The target is caspase-3 from Xenopus laevis, a protease of programmed cell death. The site, on the portion used here, combines strands with exposed backbone edges, a largely hydrophobic helix face and aromatic residues near the C-terminus.

Target sequence: SCSEPREEIQRIPVEADFLYAYSTVPGYCSWRDKMDGSWFIQSLCKMIKLYGSHLELIQILTCVNHMVALDFETFHAKKQIPCVVSMLTKSFYFFK

Starting minibinder, 64 residues: SKEKIRKFYNALKAPQERENQRAKELGLDDDDVSPIPQQVIIIRRLPDGSFIMKDSDGVETEVQ

All structures and effects on binding here are computed from a model of the interface, not measured. Every mutation is in the binder, and each variant is built from and compared with the current lead, the best design so far.

Problem: The binder's loop residue Gln38 lies against target Tyr22 and Thr24 and hydrogen-bonds to the latter's backbone. What does Q38R do?

Solution: Predicted stability is about the same, so the starting design stays. Arginine keeps those contacts and reaches target Val25 and Pro26, but touching more of this loop seems to add little.

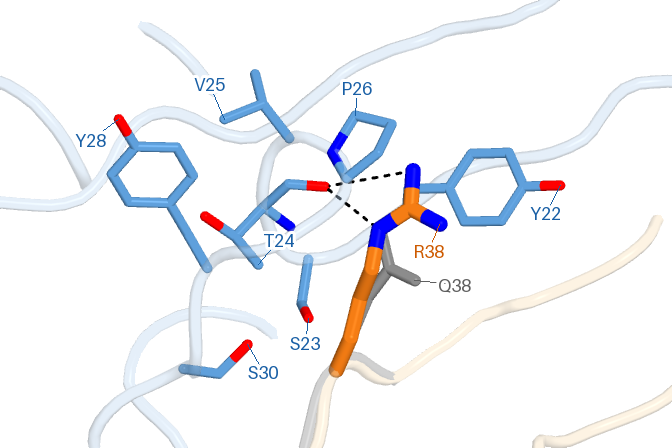
Q38R near target Tyr22, Thr24, Val25 and Pro26, with the old side chain gray, the new one orange and target residues blue. These views use one predicted model apiece and draw its polar contacts as dashes; the discussion ignores those that don't recur across predictions.

Problem: Asp31, in a binder loop, only grazes target Lys34. How does the longer acid of D31E fare?

Solution: The mutation is predicted to be neutral and is dropped. Glutamate also just brushes Lys34, its extra reach yielding no salt bridge.

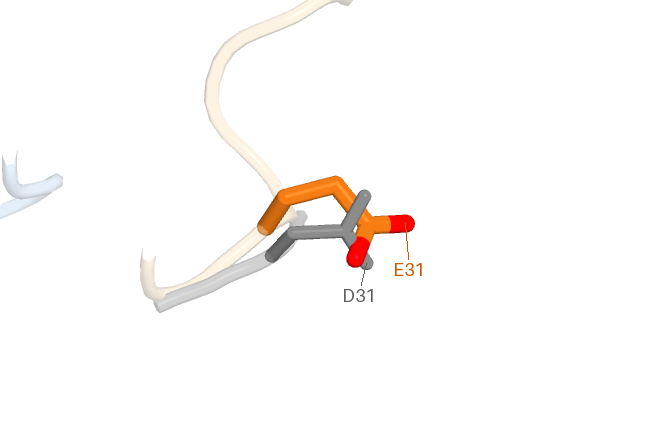
D31E, with no target residue near enough to draw.

Problem: On the binder's second strand, Arg45 pairs its backbone with target Asp17, rests on target Phe92 and sits near target Lys90. What follows from R45H?

Solution: R45H is predicted to stabilize the complex slightly and joins the current lead. Histidine preserves the pairing and the Phe92 contact. Being mostly uncharged, it probably relieves repulsion from the positive Lys90.

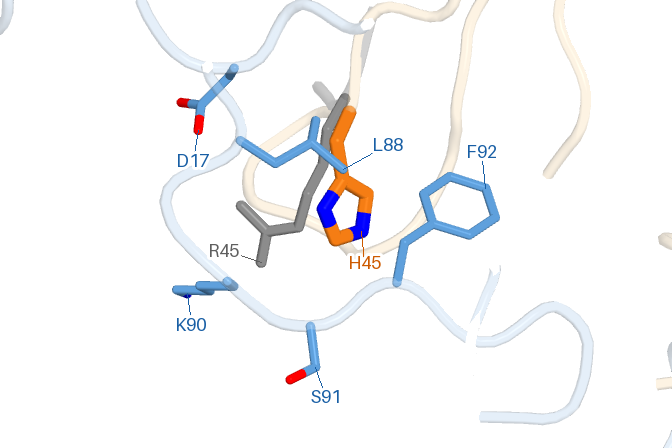
R45H beside target Asp17, Lys90 and Phe92.

Problem: The binder's loop residue Asp29 has a backbone hydrogen bond with target Lys34. Does D29E matter?

Solution: Hardly, by prediction, and it is not kept. Glutamate loses that bond, while binder Glu19 gains a salt bridge with target Arg32, so loss and gain may cancel.

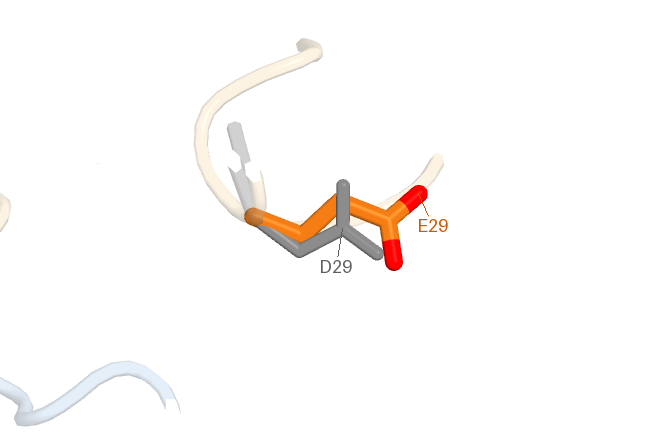
D29E, with no target residue within drawing range.

Problem: With His45 in place, binder Gln38 still touches target Tyr22 and Thr24 and bonds to the Thr24 backbone. What does Q38R do in this setting?

Solution: Again the modelled complex is about as stable, and glutamine stays. Arginine adds target Val25 and Pro26 to the existing contacts as before, with no evident benefit.

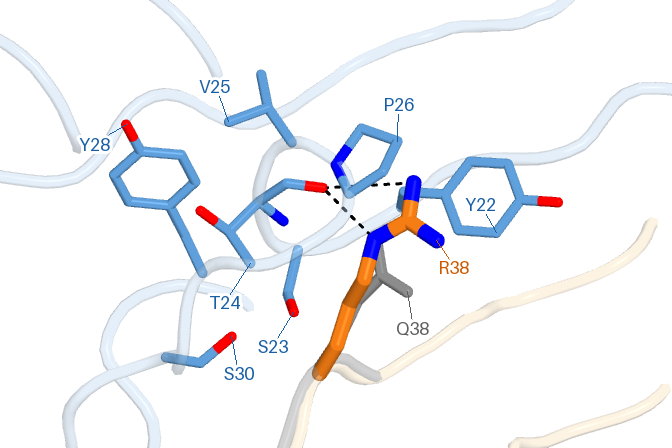
Q38R alongside target Tyr22, Thr24, Val25 and Pro26.

Problem: From the binder's helix, Gln16 hydrogen-bonds to the backbone of target Asp36 and leans on target Ile41. What happens with Q16T?

Solution: No real shift in stability is predicted, and the variant is set aside. The shorter threonine loses the bond and scarcely reaches Ile41, suggesting that glutamine's contacts are not essential.

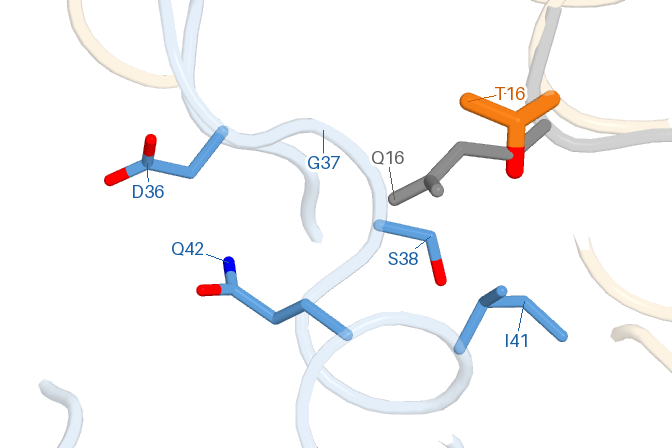
Q16T near target Asp36, Gly37 and Ile41.

Problem: Ser34, on the binder's first strand, pairs backbone to backbone with target Arg32. What is the effect of S34T?

Solution: It is predicted neither to stabilize nor to destabilize the complex, so serine remains. Threonine makes the same bond, as one might expect of a main-chain contact.

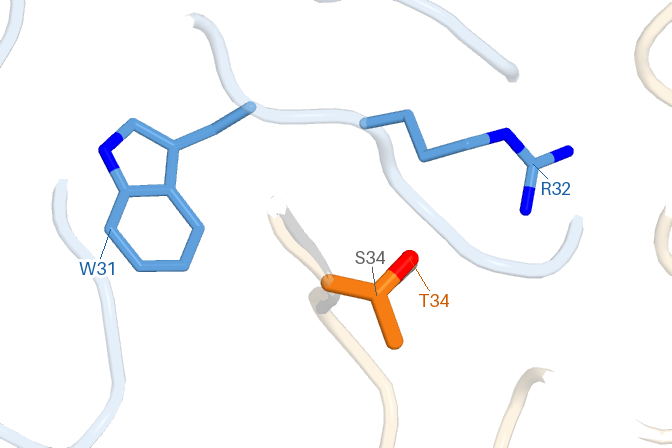
S34T next to target Trp31 and Arg32.

Problem: Next along that binder strand, Pro35 rests on target Cys29 and Trp31. How does P35V compare?

Solution: The prediction is level with the current lead, which stands. Valine touches the same residues and, being similar in size, probably covers much the same surface.

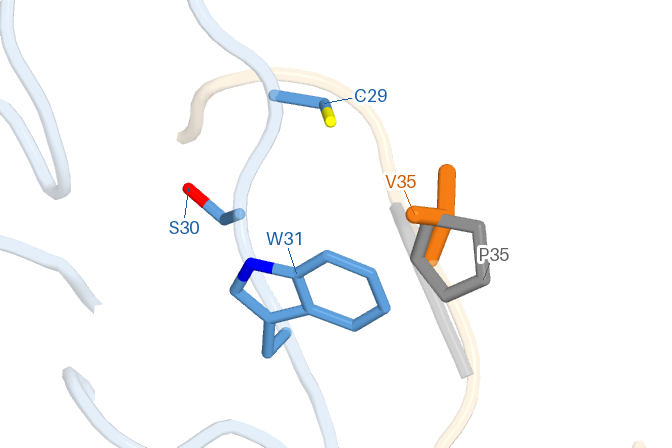
P35V against target Cys29, Ser30 and Trp31.

Problem: P35M puts a longer, flexible side chain where binder Pro35 meets target Cys29 and Trp31. What results?

Solution: Computed stability barely moves, and proline is retained. Methionine finds the same partners, so this spot appears to accept several nonpolar shapes.

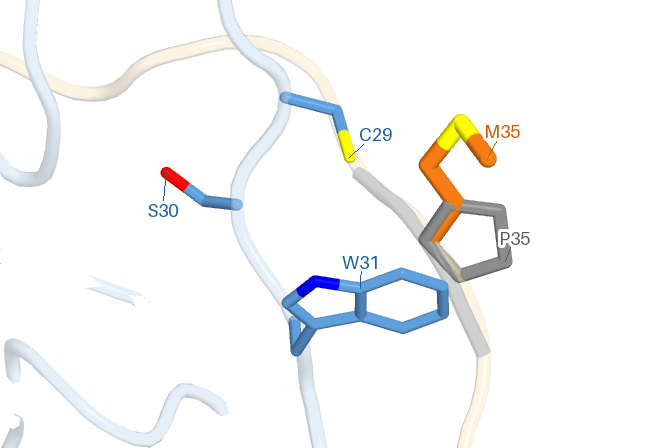
P35M against target Cys29, Ser30 and Trp31.

Problem: The binder's loop residue Asp32 shares a main-chain hydrogen bond with target Lys34. What does D32W bring?

Solution: The swap is predicted to be neutral and is not adopted. Tryptophan keeps the bond, but its large ring finds no steady purchase on the target.

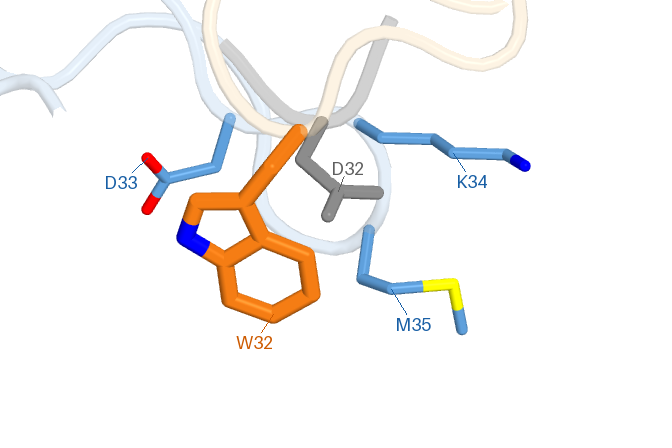
D32W near target Asp33, Lys34 and Met35.

Problem: Phe51, on the binder's third strand, nestles against target Phe92 and Phe94. What comes of F51V?

Solution: This mutation is predicted to destabilize the complex, so phenylalanine stays. Valine reaches Phe92 but not Phe94, and binder Lys4 and Ile43 lose touch with Phe94 and Phe92, respectively. The ring probably holds a hydrophobic cluster together in a way the smaller valine cannot.

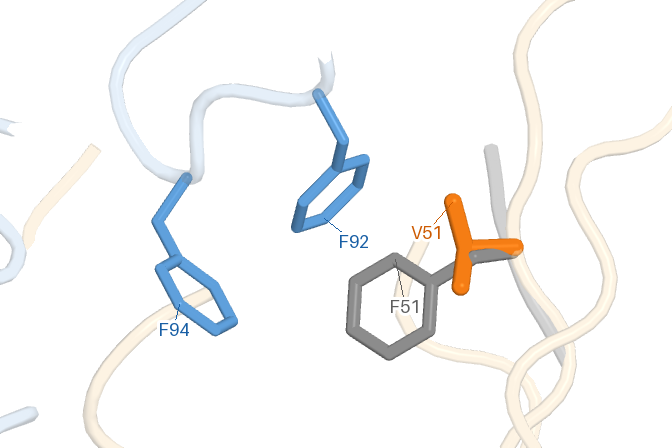
F51V facing target Phe92 and Phe94.

Problem: Leu12, in the binder's helix, meets Leu44 and Cys45 on the target's helix. How does L12W fare?

Solution: The variant is predicted to destabilize the complex and is discarded. Tryptophan touches target Ile41 and Leu44 but leaves Cys45, while the binder's strands lose contacts with target Tyr20, Leu57 and Thr74. Its bulk between the helices may shift how the whole binder sits.

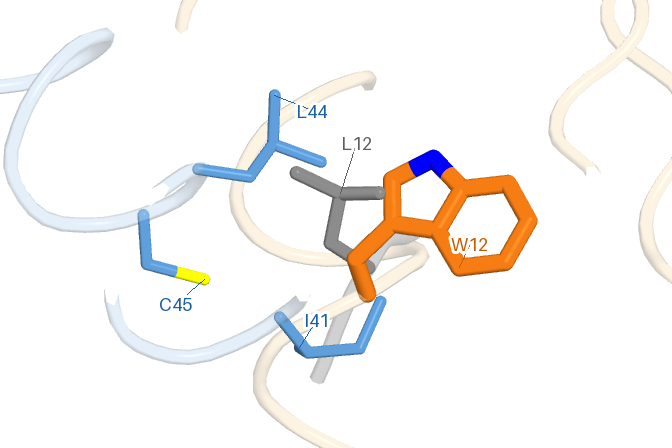
L12W beside target Ile41, Leu44 and Cys45.

Problem: The binder's own Ile41, on its second strand, pairs with the backbone of target Ala21. What does I41W change?

Solution: Predicted stability is essentially unchanged, and isoleucine stays. Tryptophan keeps the pairing and adds contact with target Phe40 and Ile41. Losses elsewhere, including the bond from binder Gln16 to target Asp36, may offset this.

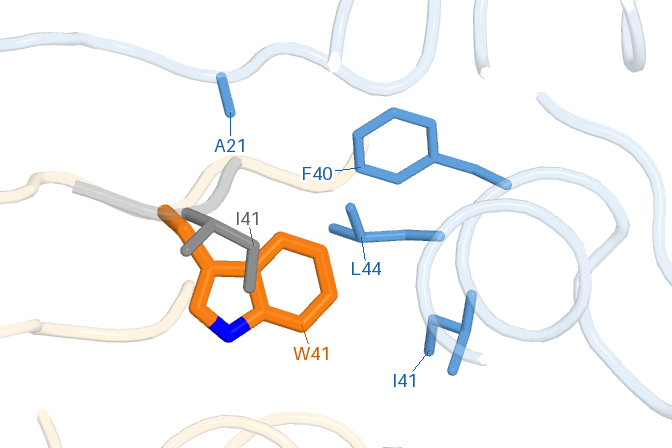
Binder I41W among target Ala21, Phe40, Ile41 and Leu44.

Problem: Binder Asp32 meets target Lys34 through the backbone. What if it becomes tyrosine, in D32Y?

Solution: The model sees no clear difference, and the current lead stands. Tyrosine, like tryptophan, simply keeps the backbone bond, suggesting that the side chain matters little here.

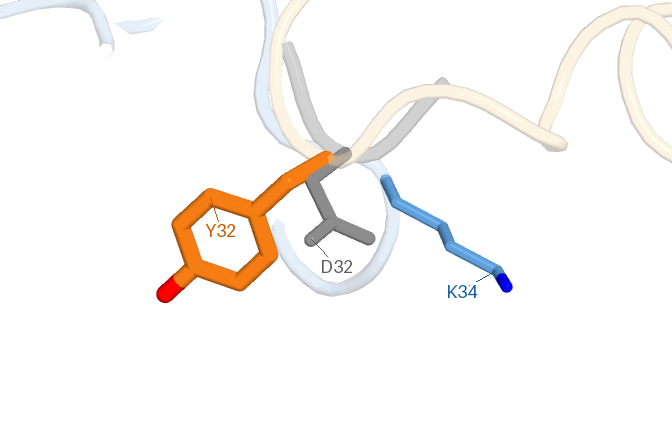
D32Y next to target Lys34.

Problem: In the current lead, Tyr9 of the binder's helix rests on target Cys45. What is the effect of Y9L?

Solution: Leucine is predicted to stabilize the complex slightly, and it is carried forward with His45. It touches target Ile48 and Lys49 as well as Cys45. A compact aliphatic side chain probably fits this helix face better than a long ring with a polar tip.

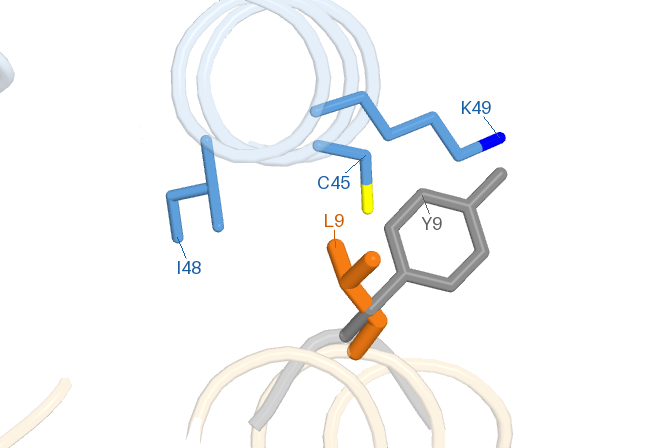
Y9L facing target Cys45, Ile48 and Lys49.

Problem: Ile43, on the binder's second strand, pairs with the backbone of target Leu19 and touches target Phe92. What happens with I43W?

Solution: I43W is predicted to destabilize the complex slightly and is left behind. Tryptophan keeps both contacts and also reaches target Ala21, Leu44, Leu57, Leu61 and Phe94. However, binder Lys4 and Ile5 part from target Phe94, and binder Phe8 from target Ile48. The ring seems to win its contacts by displacing the binder's helix.

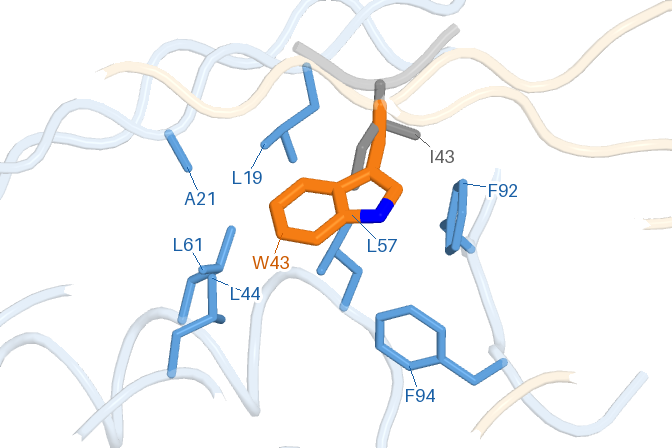
I43W among target Leu19, Leu44, Leu57, Leu61, Phe92 and Phe94.

Problem: Pro15 lies within the binder's helix and has no lasting contact with the target. What does P15F do?

Solution: The mutation is predicted to stabilize the complex and enters the current lead. Phenylalanine settles against target Ile41. Covering that hydrophobic side chain may help, as may removing a proline, which disrupts helical hydrogen bonding; this variant cannot separate the two.

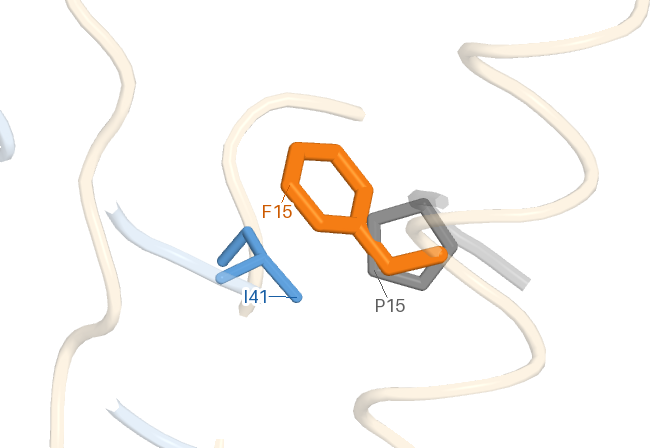
P15F beside target Ile41.

Problem: At the binder's N-terminus, Ser1 shares a backbone hydrogen bond with target Phe94. How does S1V compare?

Solution: The complex is expected to be about as stable, so serine is kept. Valine gives up the bond and rests on target Phe95, apparently an even trade.

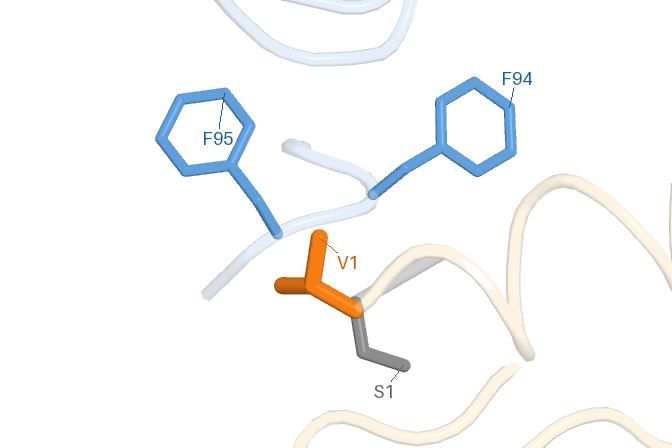
S1V near target Phe94 and Phe95.

The best design carries R45H, Y9L and P15F, which together are predicted to stabilize the complex greatly relative to the start, and its interface is modelled with confidence.

Final sequence: SKEKIRKFLNALKAFQERENQRAKELGLDDDDVSPIPQQVIIIRHLPDGSFIMKDSDGVETEVQ

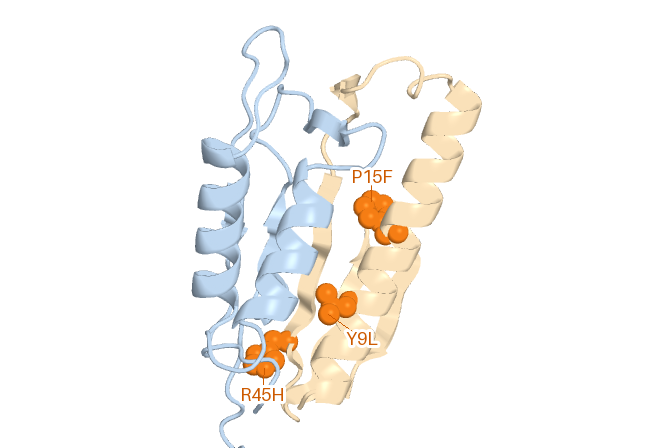
The final complex, with the target pale blue, the binder pale orange and the side chains from Y9L, P15F and R45H as orange spheres.

The predictions favor a binder that pairs with the target's strands and covers its hydrophobic surface. Binder Asp32, Ser34 and Ile36 make backbone bonds along target Lys34 to Ser30, and binder Gln39, Ile41, Ile43 and His45 do so along target Ser23 to Asp17. The side chains tried at binder positions 32, 34, 35, 38 and 41 make little difference. At position 45, near target Lys90, mostly neutral histidine is slightly preferred to arginine.

Nonpolar fit appears to matter more. The binder's helix does best with leucine at positions 9 and 12, against the target helix around Cys45, and with phenylalanine in place of proline at 15, against target Ile41. Binder Phe51 supplies a ring spanning target Phe92 and Phe94, with the moderately sized binder Ile43 alongside. The predictions argue against shrinking that ring, placing positive charge beside target Lys90, or putting tryptophan at binder position 12 or 43, where new contacts come at the expense of existing ones.